Biochemist: The target is a DUF1905 domain-containing protein from Actinomycetes: MSERPTYEFDAPLWRWDARKADSWVFASLPTDVADDVLEVAGGVTRGFGSVRVEVTLGGSVWRTSVFPDDEARTFVLPLKKAVRRAESVDVGDTVRLRLELVDVDLGG

The starting binder is this nanobody, numbered sequentially along its chain: QLQLVESGGGLVQAGGSMRLSCAASRNIGIDYMGWHRQAPGKQRELVAKISPFSPNYADSVKGRFTISRDNTKNTVYLQMNSLKVEDTAVYYCAAQDVYSGAFYWGQGTQVTVSS

Co-folded model of the target and the binder:
Amino acid sequence: MSERPTYEFDAPLWRWDARKADSWVFASLPTDVADDVLEVAGGVTRGFGSVRVEVTLGGSVWRTSVFPDDEARTFVLPLKKAVRRAESVDVGDTVRLRLELVDVDLGG
Amino acid sequence: QLQLVESGGGLVQAGGSMRLSCAASRNIGIDYMGWHRQAPGKQRELVAKISPFSPNYADSVKGRFTISRDNTKNTVYLQMNSLKVEDTAVYYCAAQDVYSGAFYWGQGTQVTVSS
């Protein structure tokens, strides 16, 4: 059976770019999760090092990418305003994320 | 949906400096931006990238090139110092949209370093 790597973790939401209310919101992968993601997906990164993922947060499921934050030695997940509104979460909240790597098959 | 226009290229003597600019058609605040280059007969290679958080450089340009962004002008810069003949290439601006993952290229600007 095909098996994609899957991770569940809690992550605080944080704001990048302190411009007004239309700023960008991210969740960082825990460093142990990020290390594993890099190990299993390093050969299938896209663009500037992103990894395609399917994300579950509460009732929302969507596909996106996580992007490297080289200085923090992790990946970051952008959370769109629409998802934050649908799930009633915002900067300062800690959220439970399920993250599945879509371009990696661990075999079957 | 994202257009990138490079400028600032031209002819420069070895040891000289040059600054490239890349103007984006929309807000680039969260995009990953970067510069690639392609020398005659070679494959296109990453030179420098800048995330929202930090820059990163190819080993061949570390210490000589600096990437920066000015989000108020939707512009990314590549400051190139201590230029070498082997830096001669067409330089392409590139961007990746964080939400869609879509990758965009500019048309390129020629940089020629003469000895």
């Amino acid at each position: 059976m095909s098996e994609r790597p899957t991770y569940e973790f809690d992550a605080p939401l944080w704001r990048w770019d302190a411009r007004k209310a239309d700023s960008w919101v991210f969740a960082s992968l825990p460093t142990d999760v990020a290390d594993d993601v890099l190990e299993v997906a390093g050969g299938v990164t896209r663009g500037f090092g992103s990894v395609r993922v399917e994300v579950t947060l509460g009732g929302s499921v969507w596909r996106t990418s996580v992007f490297p934050d080289d200085e923090a030695r992790t990946f970051v997940l952008p959370l769109k305003k629409a998802v934050r509104r649908a799930e009633s979460v915002d900067v300062g909240d800690t959220v439970r994320l399920r993250l599945e790597l879509v371009d990696v098959d661990l075999g079957g | 949906q994202l257009q990138l226009v490079e400028s600032g290229g031209g002819l420069v003597q070895a040891g000289g400096s040059m600054r490239l600019s890349c103007a984006a058609s929309r807000n680039i605040g969260i995009d990953y931006m970067g510069w690639h280059r392609q020398a005659p007969g070679k494959q296109r290679e990453l030179v420098a990238k800048i995330s929202p958080f930090s820059p990163n450089y190819a080993d061949s340009v570390k210490g000589r090139f600096t990437i920066s962004r000015d989000n108020t002008k939707n512009t990314v810069y590549l400051q190139m110092n201590s230029l070498k003949v082997e830096d001669t290439a067409v330089y392409y601006c590139a961007a990746q949209d964080v939400y869609s993952g879509a990758f965009y290229w500019g048309q390129g600007t020629q940089v020629t370093v003469s000895s």

Structural biologist: Every structure and binding outcome here is a prediction, and none is measured.

Biochemist: What happens when the binder takes Y32K in CDR1 and P52L in CDR2?

Structural biologist: The pair is expected to reduce affinity sharply. Binder Y32 lies against target F48, F67 and P68 and hydrogen-bonds to the P68 backbone, while binder P52 meets target W16. The variant has no reliable pose. Lysine may suit that aromatic patch poorly, but either change could be responsible.

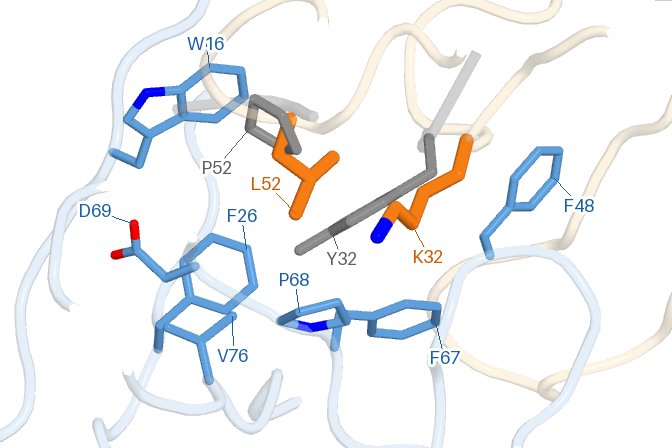
Y32K and P52L near target W16, F48, F67 and P68, with old side chains gray, new ones orange and target residues blue. Each close-up shows one of several predicted models, with close polar atoms joined by dashes; some don't hold up in repeat predictions, and the text doesn't count them.

Biochemist: What about A94Y and Y99L in CDR3?

Structural biologist: They are expected to reduce affinity. Binder A94 touches target F48, and binder Y99 spans target W24, P78 and K80. Tyrosine might crowd the first site, or leucine cover less of the second, but the variant's placement is too uncertain to tell.

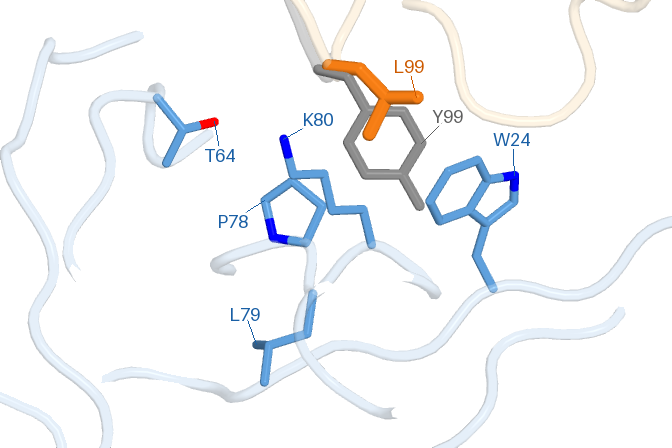
Y99L near target W24, P78 and K80.

Biochemist: And G34E alone, in CDR1?

Structural biologist: This too is expected to reduce affinity. Binder G34 just grazes target F48. No dependable pose emerges with glutamate, though I infer that its bulk and charge are unwelcome so near that ring.

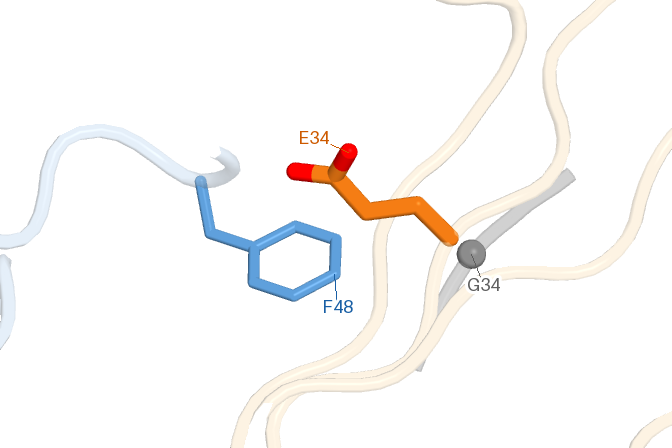
G34E beside target F48.

Biochemist: How does G101A in CDR3 fare?

Structural biologist: It is expected to enhance affinity, and replaces the starting design as the incumbent. Binder G101 has no consistent contact, whereas alanine brushes target S65 and F67. So light a touch may not explain the gain; alanine could also restrict the loop's flexibility.

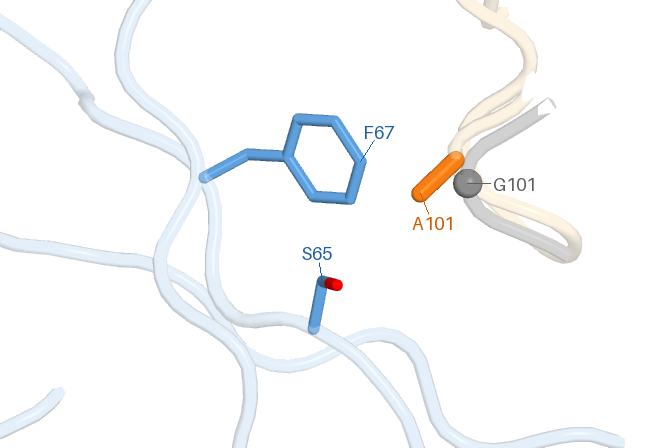
G101A near target S65 and F67.

Biochemist: Suppose that incumbent takes N56I in CDR2 and Y99P.

Structural biologist: Together they are expected to enhance affinity greatly, and both carry forward. Binder N56 only skims target D70, while isoleucine rests against it. Binder P99 keeps tyrosine's contacts with target W24 and P78 but loses K80, and binder A101 now settles onto target F67. Proline may stiffen CDR3 favorably, although the two contributions cannot be separated.

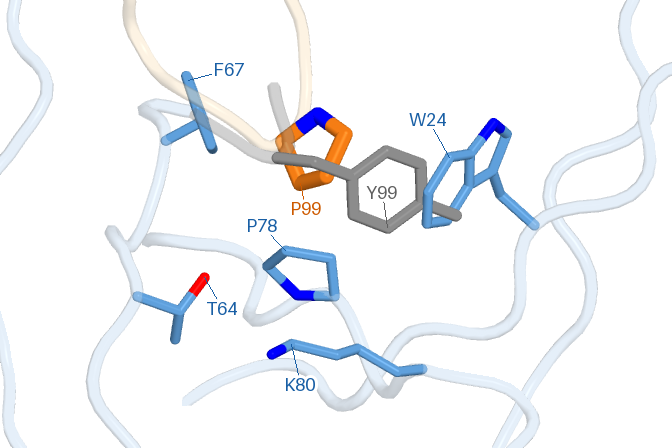
Y99P near target W24, F67, P78 and K80.

Biochemist: What do N27R in CDR1 and D97S in CDR3 do?

Structural biologist: This variant is expected to enhance affinity and becomes the incumbent. Where binder N27 hardly reaches target K20, arginine lies against target D22 and forms a salt bridge. Binder position 97 grazes target F67 either way. Binder F53 also picks up target F26, and binder P99 target K80. The charge pair is a plausible cause, but removing the aspartate may matter too.

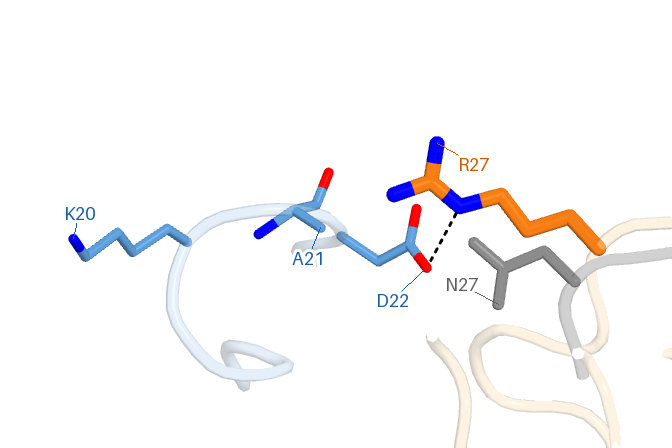
N27R near target K20, A21 and D22.

Biochemist: How about V98T in CDR3?

Structural biologist: That single change is expected to reduce affinity severely. Binder V98 sits against target F67 and P78, and with threonine no trustworthy pose is found. The two side chains are similar in size, so the likely problem is a hydroxyl replacing a methyl at a nonpolar contact.

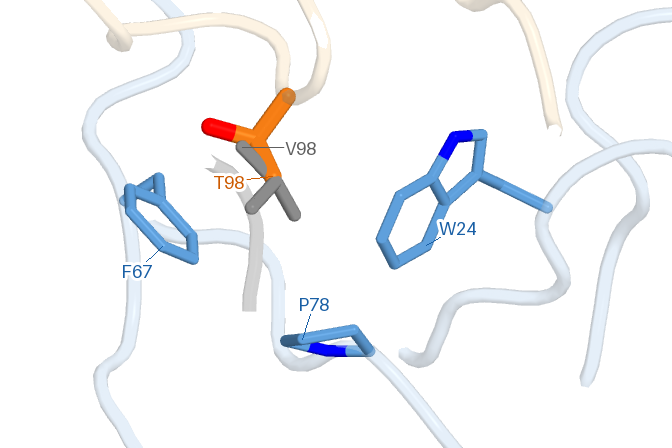
V98T near target W24, F67 and P78.

Biochemist: And I56R with Q96D in CDR3?

Structural biologist: A large reduction in affinity is expected, despite new salt bridges from binder R56 to target D70 and binder D96 to target R46. Aspartate keeps glutamine's hydrogen bond to target S50 and its contact with F67, but gives up packing against target G47 and F48 and the bond to the F48 backbone. Binder A101 trades target F67 for T64 and a backbone hydrogen bond with R46, and binder P99 loses target K80. The added charge pairs apparently cannot repay those losses.

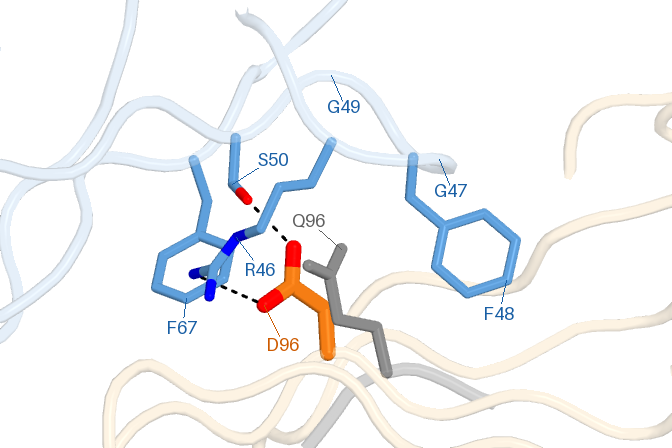
Q96D near target R46, F48, S50 and F67.

Biochemist: What follows from R27N with P99L?

Structural biologist: The combination is expected to reduce affinity. Binder N27 loses arginine's salt bridge to target D22. Binder L99 still meets target W24 and K80 but misses P78, and binder A101 no longer rests on target F67. Either loop could account for the decline.

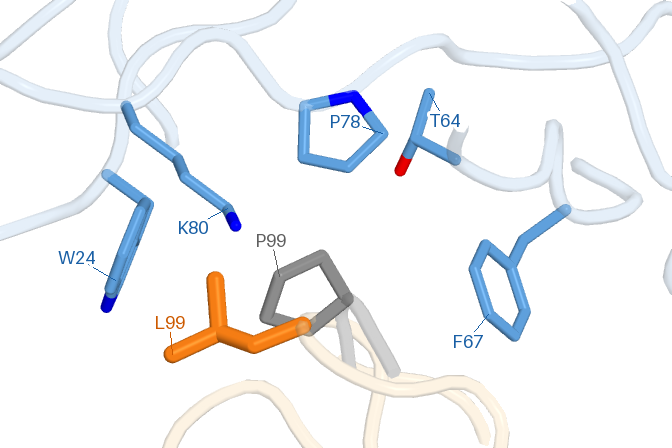
P99L near target W24, P78 and K80.

Biochemist: What about F53L in CDR2 with A101F?

Structural biologist: They are expected to reduce affinity substantially. Binder F53 nestles among target W14, W16, F26, D69 and V76, and binder A101 meets target F67. With no credible pose for the variant, I can only suggest that leucine underfills the first site or phenylalanine overfills the second.

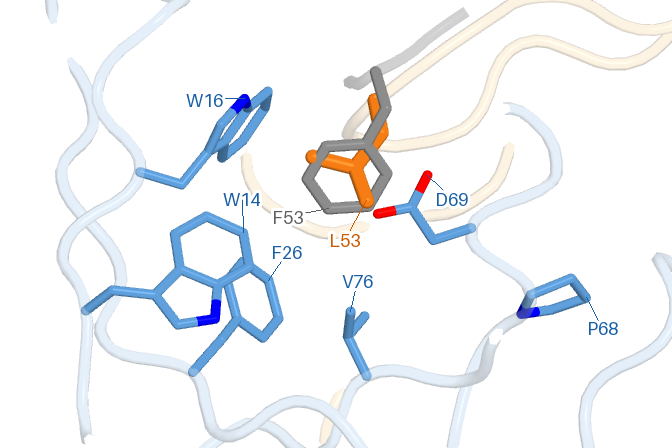
F53L among target W14, W16, F26, D69 and V76.

Biochemist: How does Y32W compare with the incumbent?

Structural biologist: It is expected to reduce affinity. Tryptophan retains the contacts with target F48 and F67 and the hydrogen bond to the P68 backbone, but loses the packing against P68. Binder P99 also loses target K80, and binder R27 approaches the similarly charged target R19. The larger ring may shift the fit.

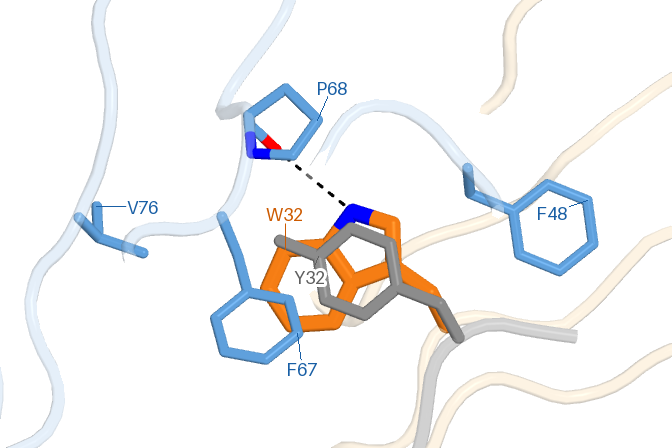
Y32W near target F48, F67 and P68.

Biochemist: And G34M together with F53Y?

Structural biologist: Expected affinity falls steeply. Methionine adds bulk where binder G34 skirts target F48, and tyrosine adds a hydroxyl where binder F53 meets target W14, W16 and F26. Either might disrupt a close fit, but the new pose is too doubtful to interpret.

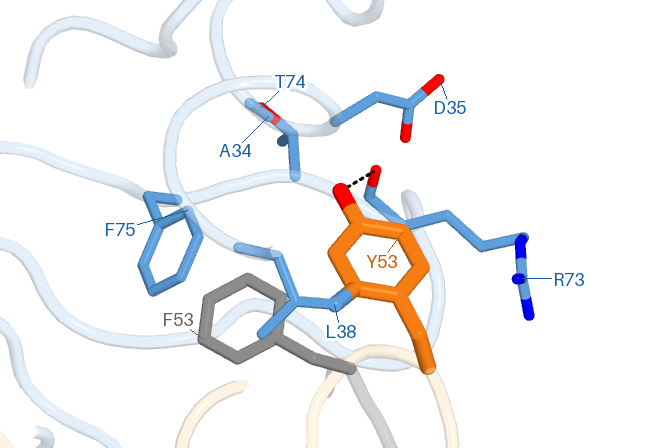
F53Y, with the old binder laid onto the new pose, near target D35, L38, R73 and F75.

Biochemist: What if R27N comes with V98I?

Structural biologist: That variant is expected to reduce affinity. Isoleucine keeps valine's contacts with target F67 and P78, but the salt bridge to target D22 disappears, and binder P99 loses target K80. Both variants containing R27N fall behind, which supports a role for arginine without isolating it.

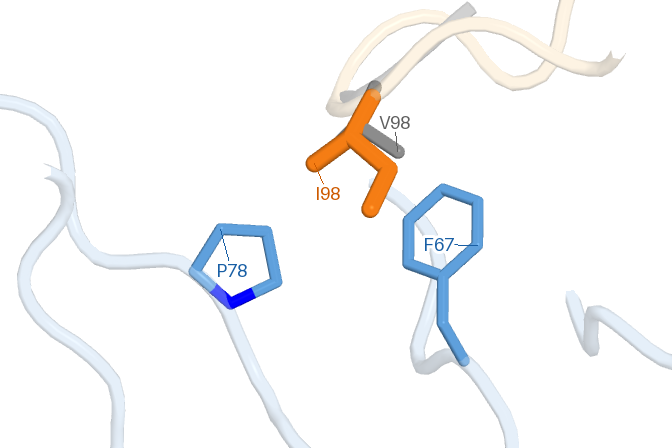
V98I beside target F67 and P78.

Biochemist: What does A101E do?

Structural biologist: It is expected to reduce affinity greatly. Glutamate contacts target R52 and forms a salt bridge with it, but alanine's contact with target F67 is gone. A small nonpolar group seems to suit this spot better than a charge, which is costly to strip of water.

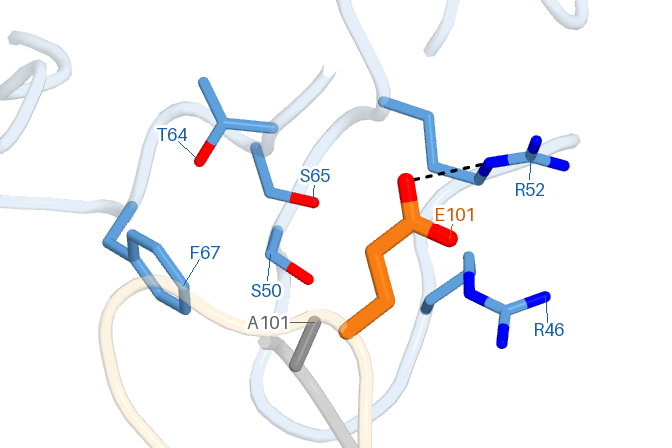
A101E near target R52, S65 and F67.

Biochemist: And K49M in CDR2?

Structural biologist: It is expected to leave affinity about unchanged, so the incumbent keeps lysine. Methionine preserves the packing against target F48 while losing the hydrogen bond to its backbone and the salt bridge to target D70. This suggests that lysine's hydrocarbon stem matters more than its charged tip.

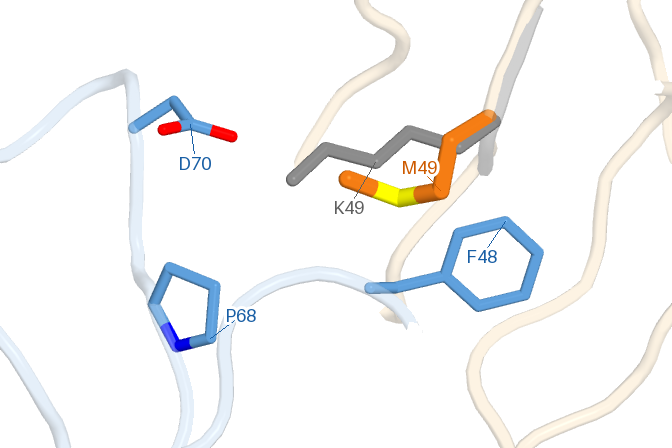
K49M near target F48, P68 and D70.

Biochemist: How do R27K and S97Y fare?

Structural biologist: These changes are expected to reduce affinity sharply. Lysine keeps the positive charge that pairs with target D22 but alters its geometry, while tyrosine adds a large ring where binder S97 lightly touches target F67. The pose is unresolved, so contacts cannot assign the blame.

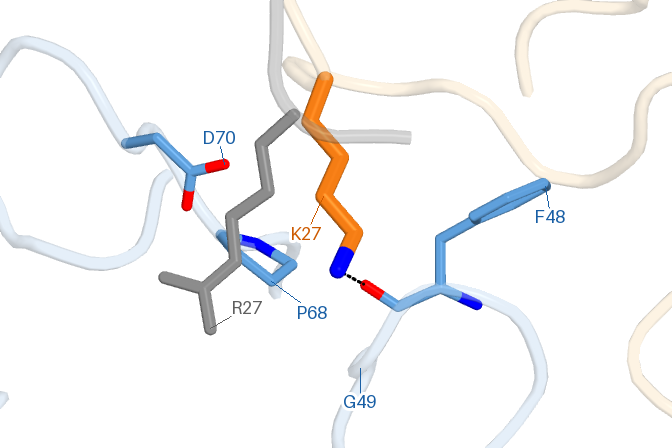
R27K, with the old binder laid onto the new pose, near target F48, G49, P68 and D70.

Biochemist: What does P99D do on its own?

Structural biologist: It is expected to reduce affinity. Aspartate forms a salt bridge with target K80 but gives up proline's packing against target W24, P78 and K80, and binder A101 comes away from target F67. Nonpolar contact, and perhaps proline's rigidity, seems to count for more here than a charge pair.

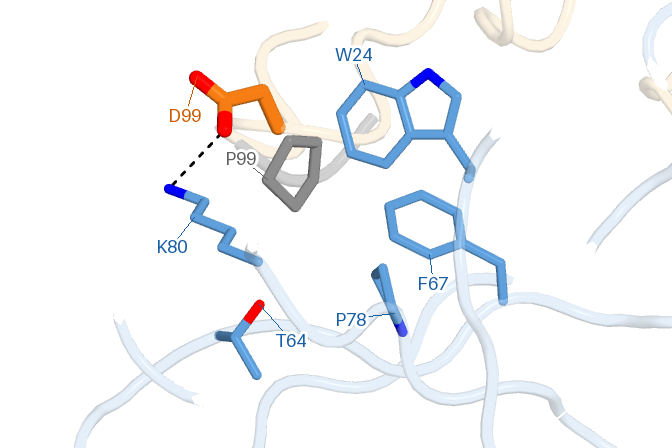
P99D near target W24, F67, P78 and K80.

Biochemist: What about K49G with V98G?

Structural biologist: Affinity is expected to drop far below the incumbent's. The changes remove one side chain lying against target F48 and another against target F67 and P78, and no convincing pose remains. Lost nonpolar surface and a looser backbone could both contribute.

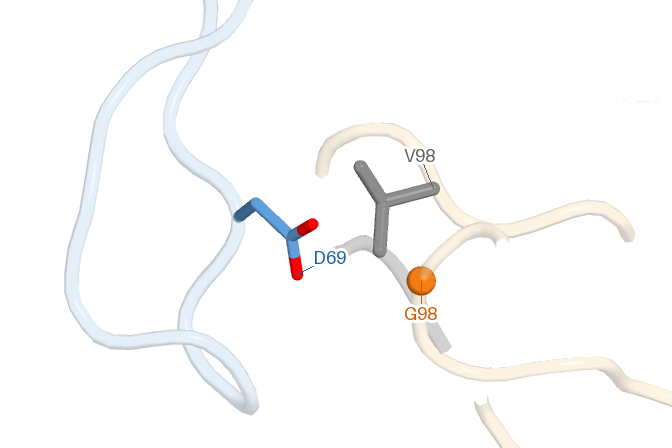
V98G, with the old binder laid onto the new pose, near target D69.

Biochemist: Which design comes out best overall?

Structural biologist: It is the incumbent carrying N27R, N56I, D97S, Y99P and G101A. Together these changes are expected to enhance affinity greatly over the start, and the interface is predicted with confidence. Its sequence is: QLQLVESGGGLVQAGGSMRLSCAASRRIGIDYMGWHRQAPGKQRELVAKISPFSPIYADSVKGRFTISRDNTKNTVYLQMNSLKVEDTAVYYCAAQSVPSAAFYWGQGTQVTVSS

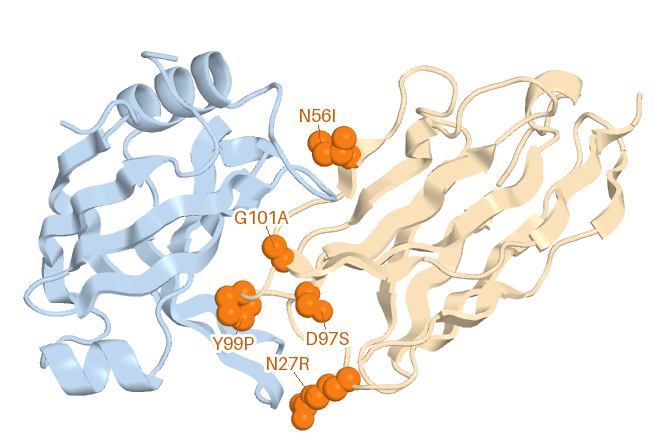
The whole final complex, with the target pale blue, the binder pale orange and the side chains that differ from the start as orange spheres.

Biochemist: So what does this target want from a binder?

Structural biologist: The predictions favor a close fit to its aromatic residues. Binder Y32, H36, L46, K49, A94, Q96 and F103 surround target F48, with Y32 and Q96 adding hydrogen bonds to the target backbone. Binder F53 sits among target W14, W16 and F26, while binder I30 and P52 also cover W16. In CDR3, compact nonpolar side chains are favored: V98, P99 and A101 together cover target W24, F67 and P78. Arginine at binder position 27, facing target D22, isoleucine at 56 and serine at 97 all belong to improved variants, though none is tested alone. Binder position 49 accepts lysine or methionine.

The predictions disfavor a polar group at binder position 98, a larger ring at 32 and glutamate at 34. Added bulk at binder positions 34, 94, 97 and 101 also looks risky, although that evidence comes mostly from paired changes. Above all, they argue against trading nonpolar packing for a new salt bridge.